Designing a minibinder against a tail fiber assembly protein

The target is a tail fiber assembly protein from Enterobacteriaceae, or possibly one domain of it. Its binding site combines beta strands with neighboring loops, and the binder is an 83-residue miniprotein.

Target sequence: MDFRMSEQPRTITIYNLLAGTNEFIGEGDAYIPPHTGLPANSTNIAPPDIPAGFVAVFNSDDASWHLVEDHRGKTVYDVASGDALFISELGPLPENVTWLSPEGEYQKWNGTAWVKDAEAEKLFRIREAEETKNNLMQVASEHIAPLQDAADLEIATEEE

Starting binder sequence: SEEIKKEVEKVVKEFIKNNPGSKNIAIARPIESEEDVEEVREGAYKIMEEVKSKVDFLRISVYLREEGENVGNFEYMKRYEEQ

Computed backbone of the complex, before any changes:
Amino acid sequence: MDFRMSEQPRTITIYNLLAGTNEFIGEGDAYIPPHTGLPANSTNIAPPDIPAGFVAVFNSDDASWHLVEDHRGKTVYDVASGDALFISELGPLPENVTWLSPEGEYQKWNGTAWVKDAEAEKLFRIREAEETKNNLMQVASEHIAPLQDAADLEIATEEE
Amino acid sequence: SEEIKKEVEKVVKEFIKNNPGSKNIAIARPIESEEDVEEVREGAYKIMEEVKSKVDFLRISVYLREEGENVGNFEYMKRYEEQ
């Protein structure tokens, strides 16, 4: 409903909006002097009933409200990676997330729950063993490589 | 001037007196000169300190008008914590 200015001062109910986003932040009472408009960041149009888990956001262009899911301050988990995602913006949950946290390393999402990923754990153990072996060979080669070069030179010298 | 500062204080006090159940209050205030902006601000901050225990939220929305047109908007607001 359009707000119309009055020649008389009046008290009216207003609905306050968060600057920038137009999220409804509370009903109040406004004193309006003659020939004066609404306070900034407010509307005289009441929001709808707001269900739990939602907020109302006002669209100034068409003077209407819409309800938006509010998951801010909560954490979800990406089902592919297990990475935590903190929700800081309004709107529906991202796709491919769960409320359930993985219970440690080497977990995979089976569509309903996190389960142990025995194959990934096995592969990690194999790589860890390879890295340990390579590390031992690296240390050894730092002592052997100069000696081997000298022996190769000696062999080549003799054959020639 | 002091008259503008006192008027801001008076309007808020009278509104609270006449509307004792109102805890979330907005006061719209047109002004006609940029020179008055500082005095309105001083009045707003002064009354906001004086009404701490009487309301939950006070907003003073100021419209600067020159030759009948709105050329500026200023917002002064205070939310009070419950004790």

At the outset, the binder's first strand pairs with the target strand at Asp29 and Tyr31, while its second strand faces the target loop from His35 to Asn41. All structures and outcomes here come from computed predictions and comparisons between them, rather than from measurement. Each mutant is made from, and judged against, the best design so far, called the template.

1. What does p.Glu75Tyr do in the binder's third strand, where the glutamate only grazes target Ala40? Result: The modelled interface is essentially unchanged, and the template stays. Tyr75 rests against target Ala40 and hydrogen bonds to target Asn41, while binder Asn24 gains a bond to target Asn16. These added contacts bring no clear benefit.

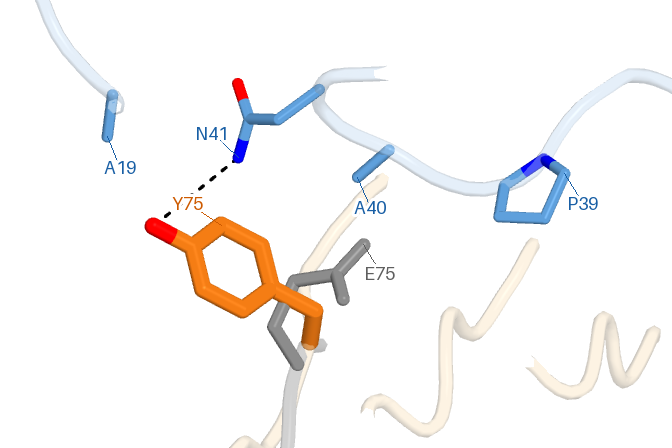
The p.Glu75Tyr replacement near target Ala40 and Asn41, with the old side chain gray, the new one orange and target residues blue. Here and below, any dashes link polar atoms that lie close in one sampled model; the description keeps to bonds found in a majority of the models.

2. What follows from p.Arg65Pro/p.Gly72Ala? Binder Arg65, in the second strand, hydrogen bonds to the backbone of target His35; binder Gly72, in the third, has no lasting target contact. Result: The mutant is predicted to bind more weakly and is set aside. Neither new residue keeps contact with the target. The lost bond or proline's poor fit in strands may be responsible, but this pair cannot separate the two replacements.

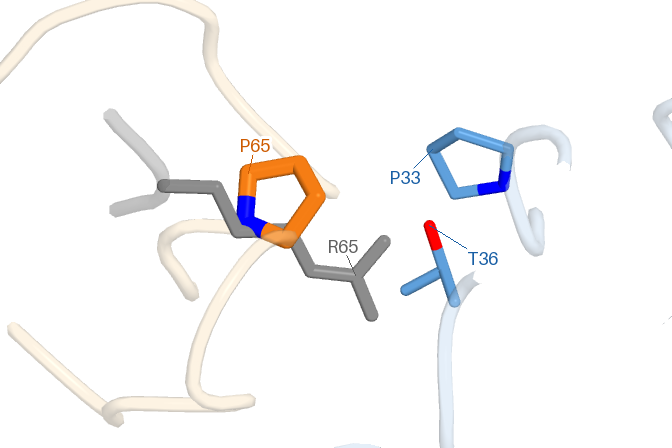
The p.Arg65Pro replacement near target Pro33 and Thr36, with the old binder laid onto the new pose.

3. Valine 11, in the binder's first helix, sits against target Tyr31. How does p.Val11Ala fare? Result: The modelled interface deteriorates sharply, so valine stays. No reliable arrangement of the complex emerges. Alanine lacks two of valine's carbons, which suggests that the tyrosine ring needs this nonpolar cover, although the binder's own packing could also suffer.

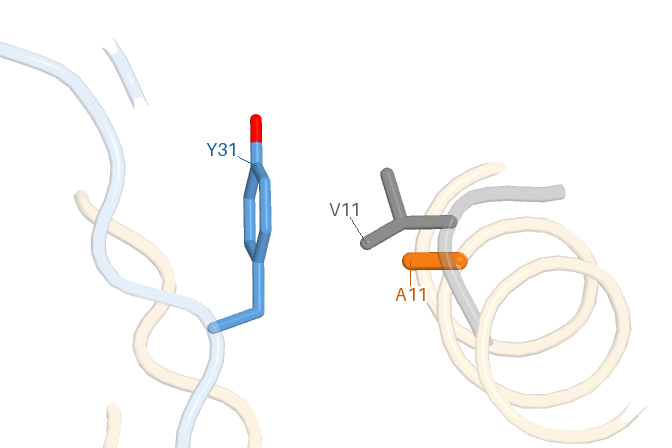
The p.Val11Ala replacement beside target Tyr31.

4. What happens with p.Arg59Lys, in the binder's second strand? The arginine hydrogen bonds to target Asn16 and to the backbone of target Ala40 and Asn41. Result: The modelled interface improves, and this mutant becomes the template. Lys59 keeps the same partners, and binder Glu75 gains a hydrogen bond to target Asn41. Lysine's compact charged tip may fit among these acceptors more comfortably than arginine's broad, flat one.

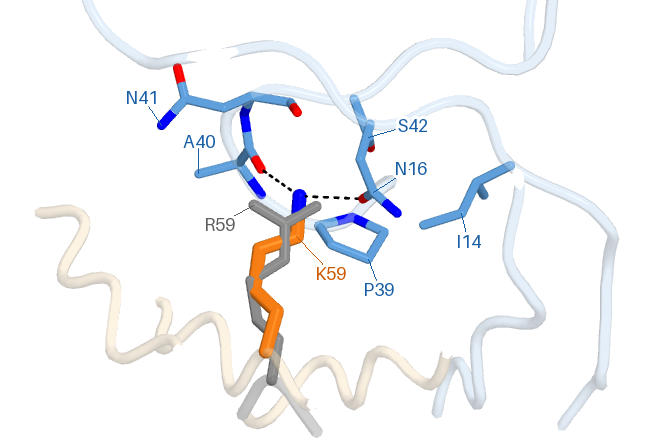
The p.Arg59Lys replacement among target Asn16, Ala40 and Asn41.

5. Binder Ala28, in the first strand, pairs backbone to backbone with target Tyr31. What comes of p.Ala28Leu? Result: Much weaker binding is predicted, and alanine is retained. The mutant cannot be placed on the target with confidence. Leucine can form the same backbone bonds, so the likely trouble is bulk that holds the strands apart.

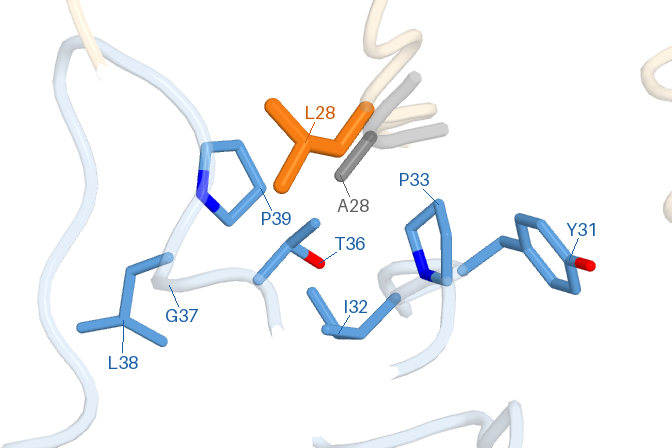
The p.Ala28Leu replacement near target Tyr31, Ile32, Pro33 and Thr36.

6. How does the binder's second strand respond to p.Ser61Asn? The serine lies against target Pro39 and hydrogen bonds to the backbone of target Ala40. Result: The modelled interface deteriorates greatly, leaving the template as it was. The new contacts are uncertain because no dependable pose emerges. Asparagine is also polar, but its longer amide may not fit where a small hydroxyl does.

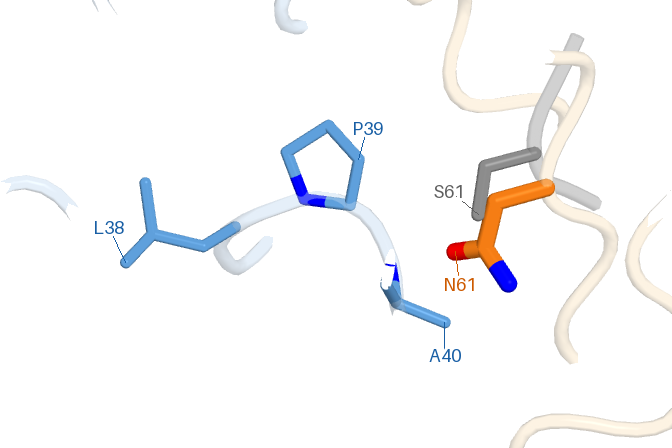
The p.Ser61Asn replacement beside target Leu38, Pro39 and Ala40.

7. What about p.Ser61Tyr, which puts an aromatic ring where that same serine meets target Pro39 and Ala40? Result: This mutant is predicted to bind far more weakly and is dropped. Its placement is also unresolved. Aromatic rings often stack well on proline, but the two replacements at this position together suggest there is little spare room.

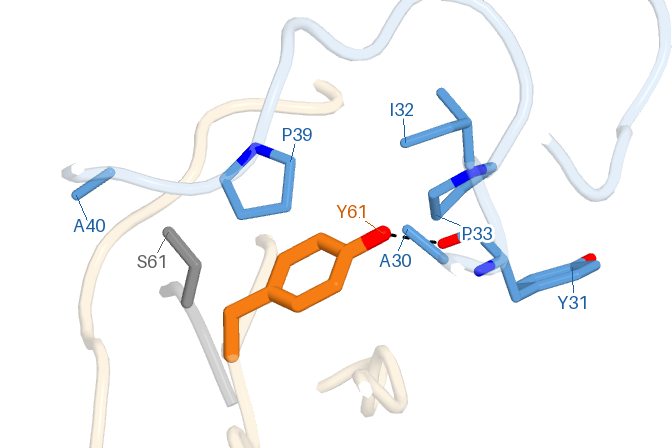
The p.Ser61Tyr replacement with target Ala30 to Pro33, Pro39 and Ala40.

8. What does p.Arg65Leu do, given the binder arginine's hydrogen bond to the backbone of target His35? Result: The modelled interface deteriorates, and arginine stays. Leu65 makes no sustained target contact. Binder Phe57 now touches target Ile25, and binder Lys59 and Ser61 lean on target Ala40. However, binder Tyr63 loses its packing against target Thr36, and binder Glu75 its bond to target Asn41. Neither leucine nor proline has a side-chain donor, which points to a useful role for arginine's bond.

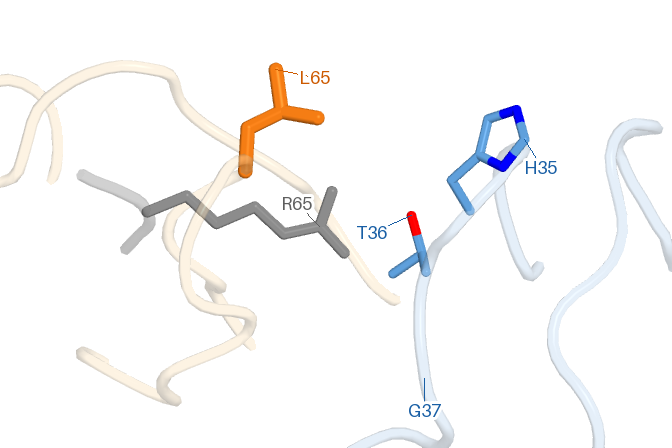
The p.Arg65Leu replacement near target His35, Thr36 and Gly37.

9. What is the effect of p.Ala26Pro/p.Tyr63Phe? Binder Ala26, in the first strand, makes backbone bonds with target Asp29 and Tyr31 and nestles against target Ala30 and Pro39. Binder Tyr63, in the second, touches target Thr36 and hydrogen bonds to the backbone of target Leu38. Result: Predicted binding is far weaker, and neither replacement is kept. No trustworthy pose is found. Proline lacks the backbone NH used in strand pairing, and phenylalanine lacks tyrosine's hydroxyl; either loss, or both, could matter.

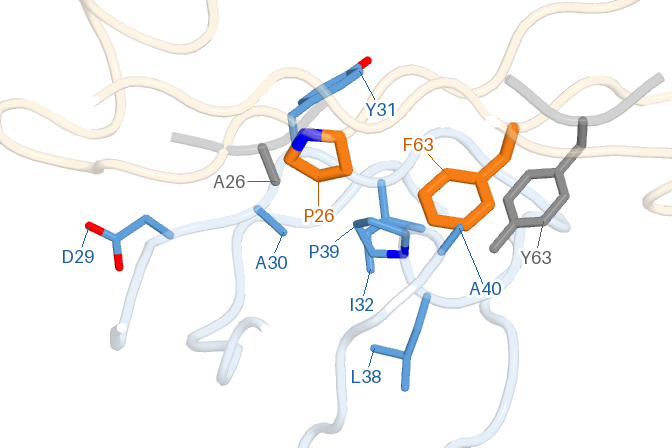
The p.Ala26Pro/p.Tyr63Phe mutant laid onto the template's pose, near target Asp29 to Ile32 and Leu38 to Ala40.

10. How does p.Ala26Arg fare, changing only the binder alanine that pairs with the target strand and touches target Ala30 and Pro39? Result: The modelled interface deteriorates severely, so Ala26 remains. The binder has no well-defined position on the target. Arginine retains the backbone NH, so the probable difficulty is fitting a long, charged side chain into a space suited to a methyl group.

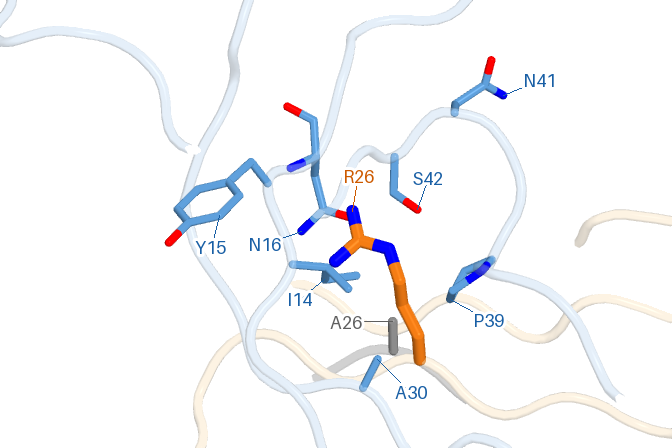
The p.Ala26Arg mutant laid onto the template's pose, near target Ile14, Asn16, Ala30 and Pro39.

11. Binder Lys59 bonds to target Asn16 and the backbone of target Ala40 and Asn41. What follows from p.Lys59Tyr? Result: The mutant is predicted to bind much more weakly, and lysine stays. The pose is too uncertain to assign contacts. A rigid, neutral ring probably cannot serve the clustered acceptors that flexible, positively charged lysine and arginine both reach.

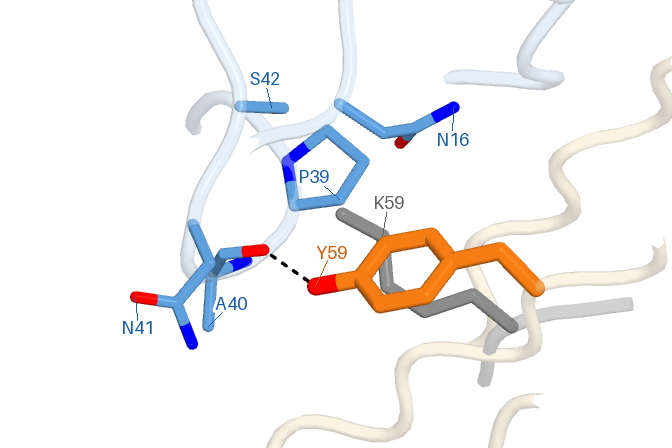
The p.Lys59Tyr replacement near target Asn16 and Pro39 to Ser42.

12. What does p.Phe57Leu do in the binder's second strand, where the ring rests on target Asn16? Result: Tighter binding is predicted, making this the new template. Leu57 still touches target Asn16. Binder Ala28 gains packing against target Ile32 and Thr36, and binder Pro30 against that threonine too. Meanwhile, binder Ser22 loses packing against target Asp29, and binder Arg65 and Glu75 lose their bonds to target His35 and Asn41. The smaller side chain may let the sheet settle differently, though these mixed changes offer no clear explanation.

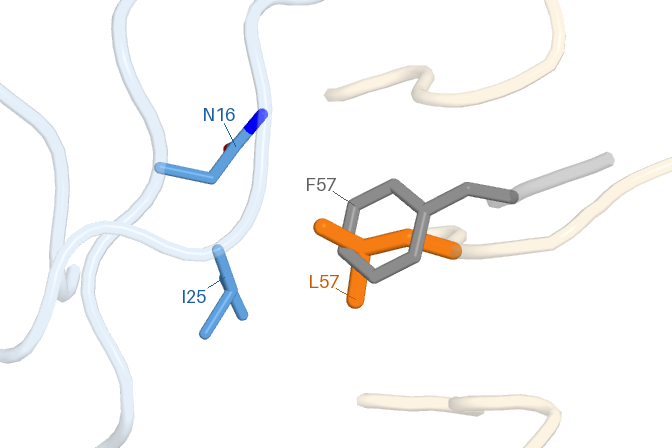
The p.Phe57Leu replacement beside target Asn16 and Ile25.

13. What comes of p.Glu14Asp/p.Arg29Ile? Binder Glu14, in the first helix, has no persistent target contact, and binder Arg29, in the first strand, just brushes target Thr36. Result: Predicted binding is about the same, and the template is retained. Asp14 remains out of steady contact, and Ile29 likewise only skims the threonine, so both positions seem peripheral.

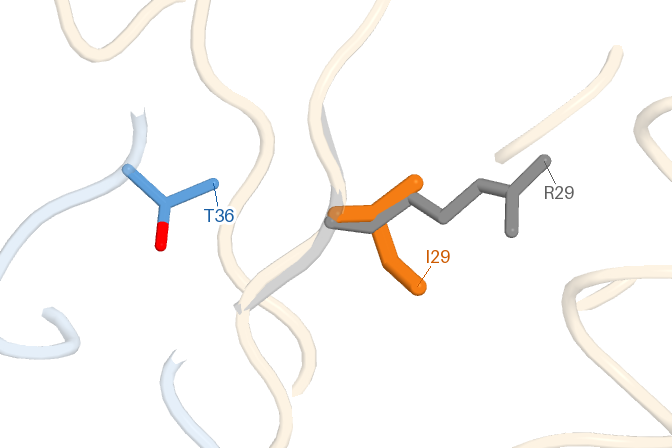
The p.Arg29Ile replacement near target Thr36.

14. How does p.Tyr63Trp/p.Asn70Asp compare? Binder Tyr63 now lies against target Thr36 and Gly37 and bonds to the backbone of target Leu38; binder Asn70, in the third strand, has no regular target partner. Result: The modelled interface improves, and both replacements enter the template. Trp63 covers target Thr36, Gly37 and Leu38 and hydrogen bonds to the backbone of the latter two, while Asp70 scarcely reaches target Met5. Binder Phe15, Ser22 and Leu57 gain packing against target Ala30, Asp29 and Ile25, respectively, as the recent gains of binder Ala28 and Pro30 disappear. The broad indole ring, with its NH donor, plausibly suits this loop, but neither replacement is tested alone.

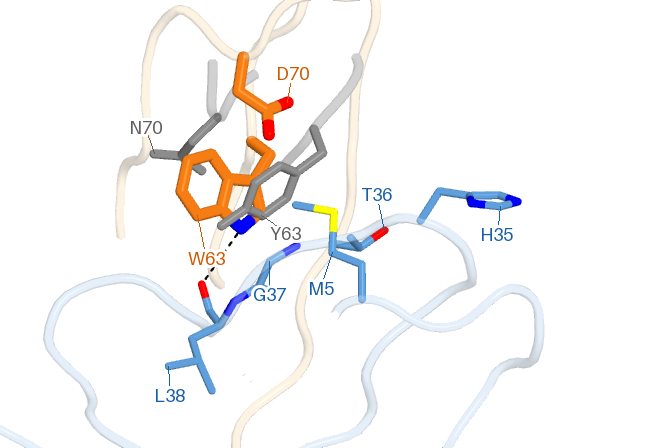
The p.Tyr63Trp/p.Asn70Asp replacements with target Met5 and His35 to Leu38.

15. What happens with p.Gly68Gln, at a binder loop position that makes no stable contact with the target? Result: The modelled interface deteriorates sharply, and glycine stays. Gln68 also finds no steady partner. New contacts join binder Leu57, Trp63 and Asp70 to target Asn16, Met5 and Ala40, respectively. Binder Trp63 loses its bond to target Gly37, and binder Ser22 and Glu75 lose packing against target Asp29 and Asn41. These shifts hardly explain so large an effect; perhaps the loop needs backbone angles that only glycine adopts easily.

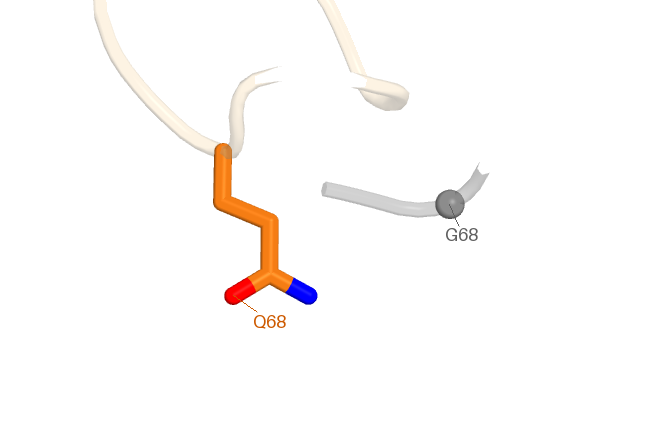
The p.Gly68Gln replacement, with the old binder laid onto the new pose and no target residue close enough to draw.

The best design overall is mutant 14, carrying p.Phe57Leu/p.Arg59Lys/p.Tyr63Trp/p.Asn70Asp. It is predicted to bind far more tightly than the starting binder, and its interface is modelled with confidence.

Final binder sequence: SEEIKKEVEKVVKEFIKNNPGSKNIAIARPIESEEDVEEVREGAYKIMEEVKSKVDLLKISVWLREEGEDVGNFEYMKRYEEQ

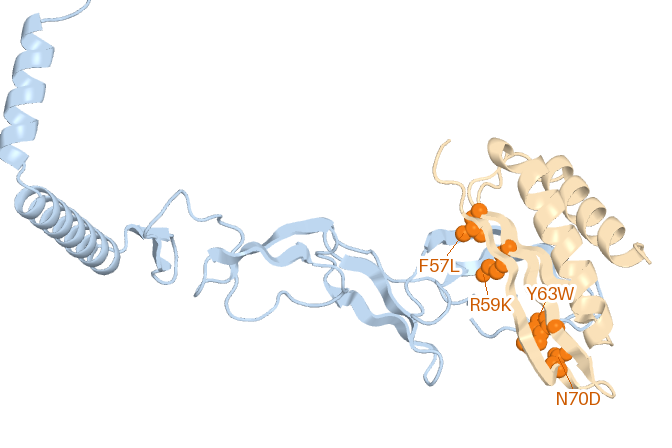
The final complex, with the target pale blue, the binder pale orange and side chains that differ from the start as orange spheres.

What, then, does this target want from a binder? The predictions favor a strand that pairs with target Asp29 and Tyr31 through binder Asn24, Ala26 and Ala28, with small side chains at 26 and 28. Nonpolar binder residues Val11, Phe15 and Ile27 cover target Tyr31.

Along the binder's second strand, they favor leucine over phenylalanine at 57, lysine at 59 to reach target Asn16 and the loop backbone, a small serine at 61 against target Pro39, and an arginine donor at 65. Tryptophan at 63 is favored when accompanied by aspartate at 70.

The predictions argue against adding bulk at binder positions 26, 28 and 61, trimming Val11, putting tyrosine at 59 or giving up the loop glycine at 68. Proline in the contacting strands is also suspect, though it appears only alongside other replacements.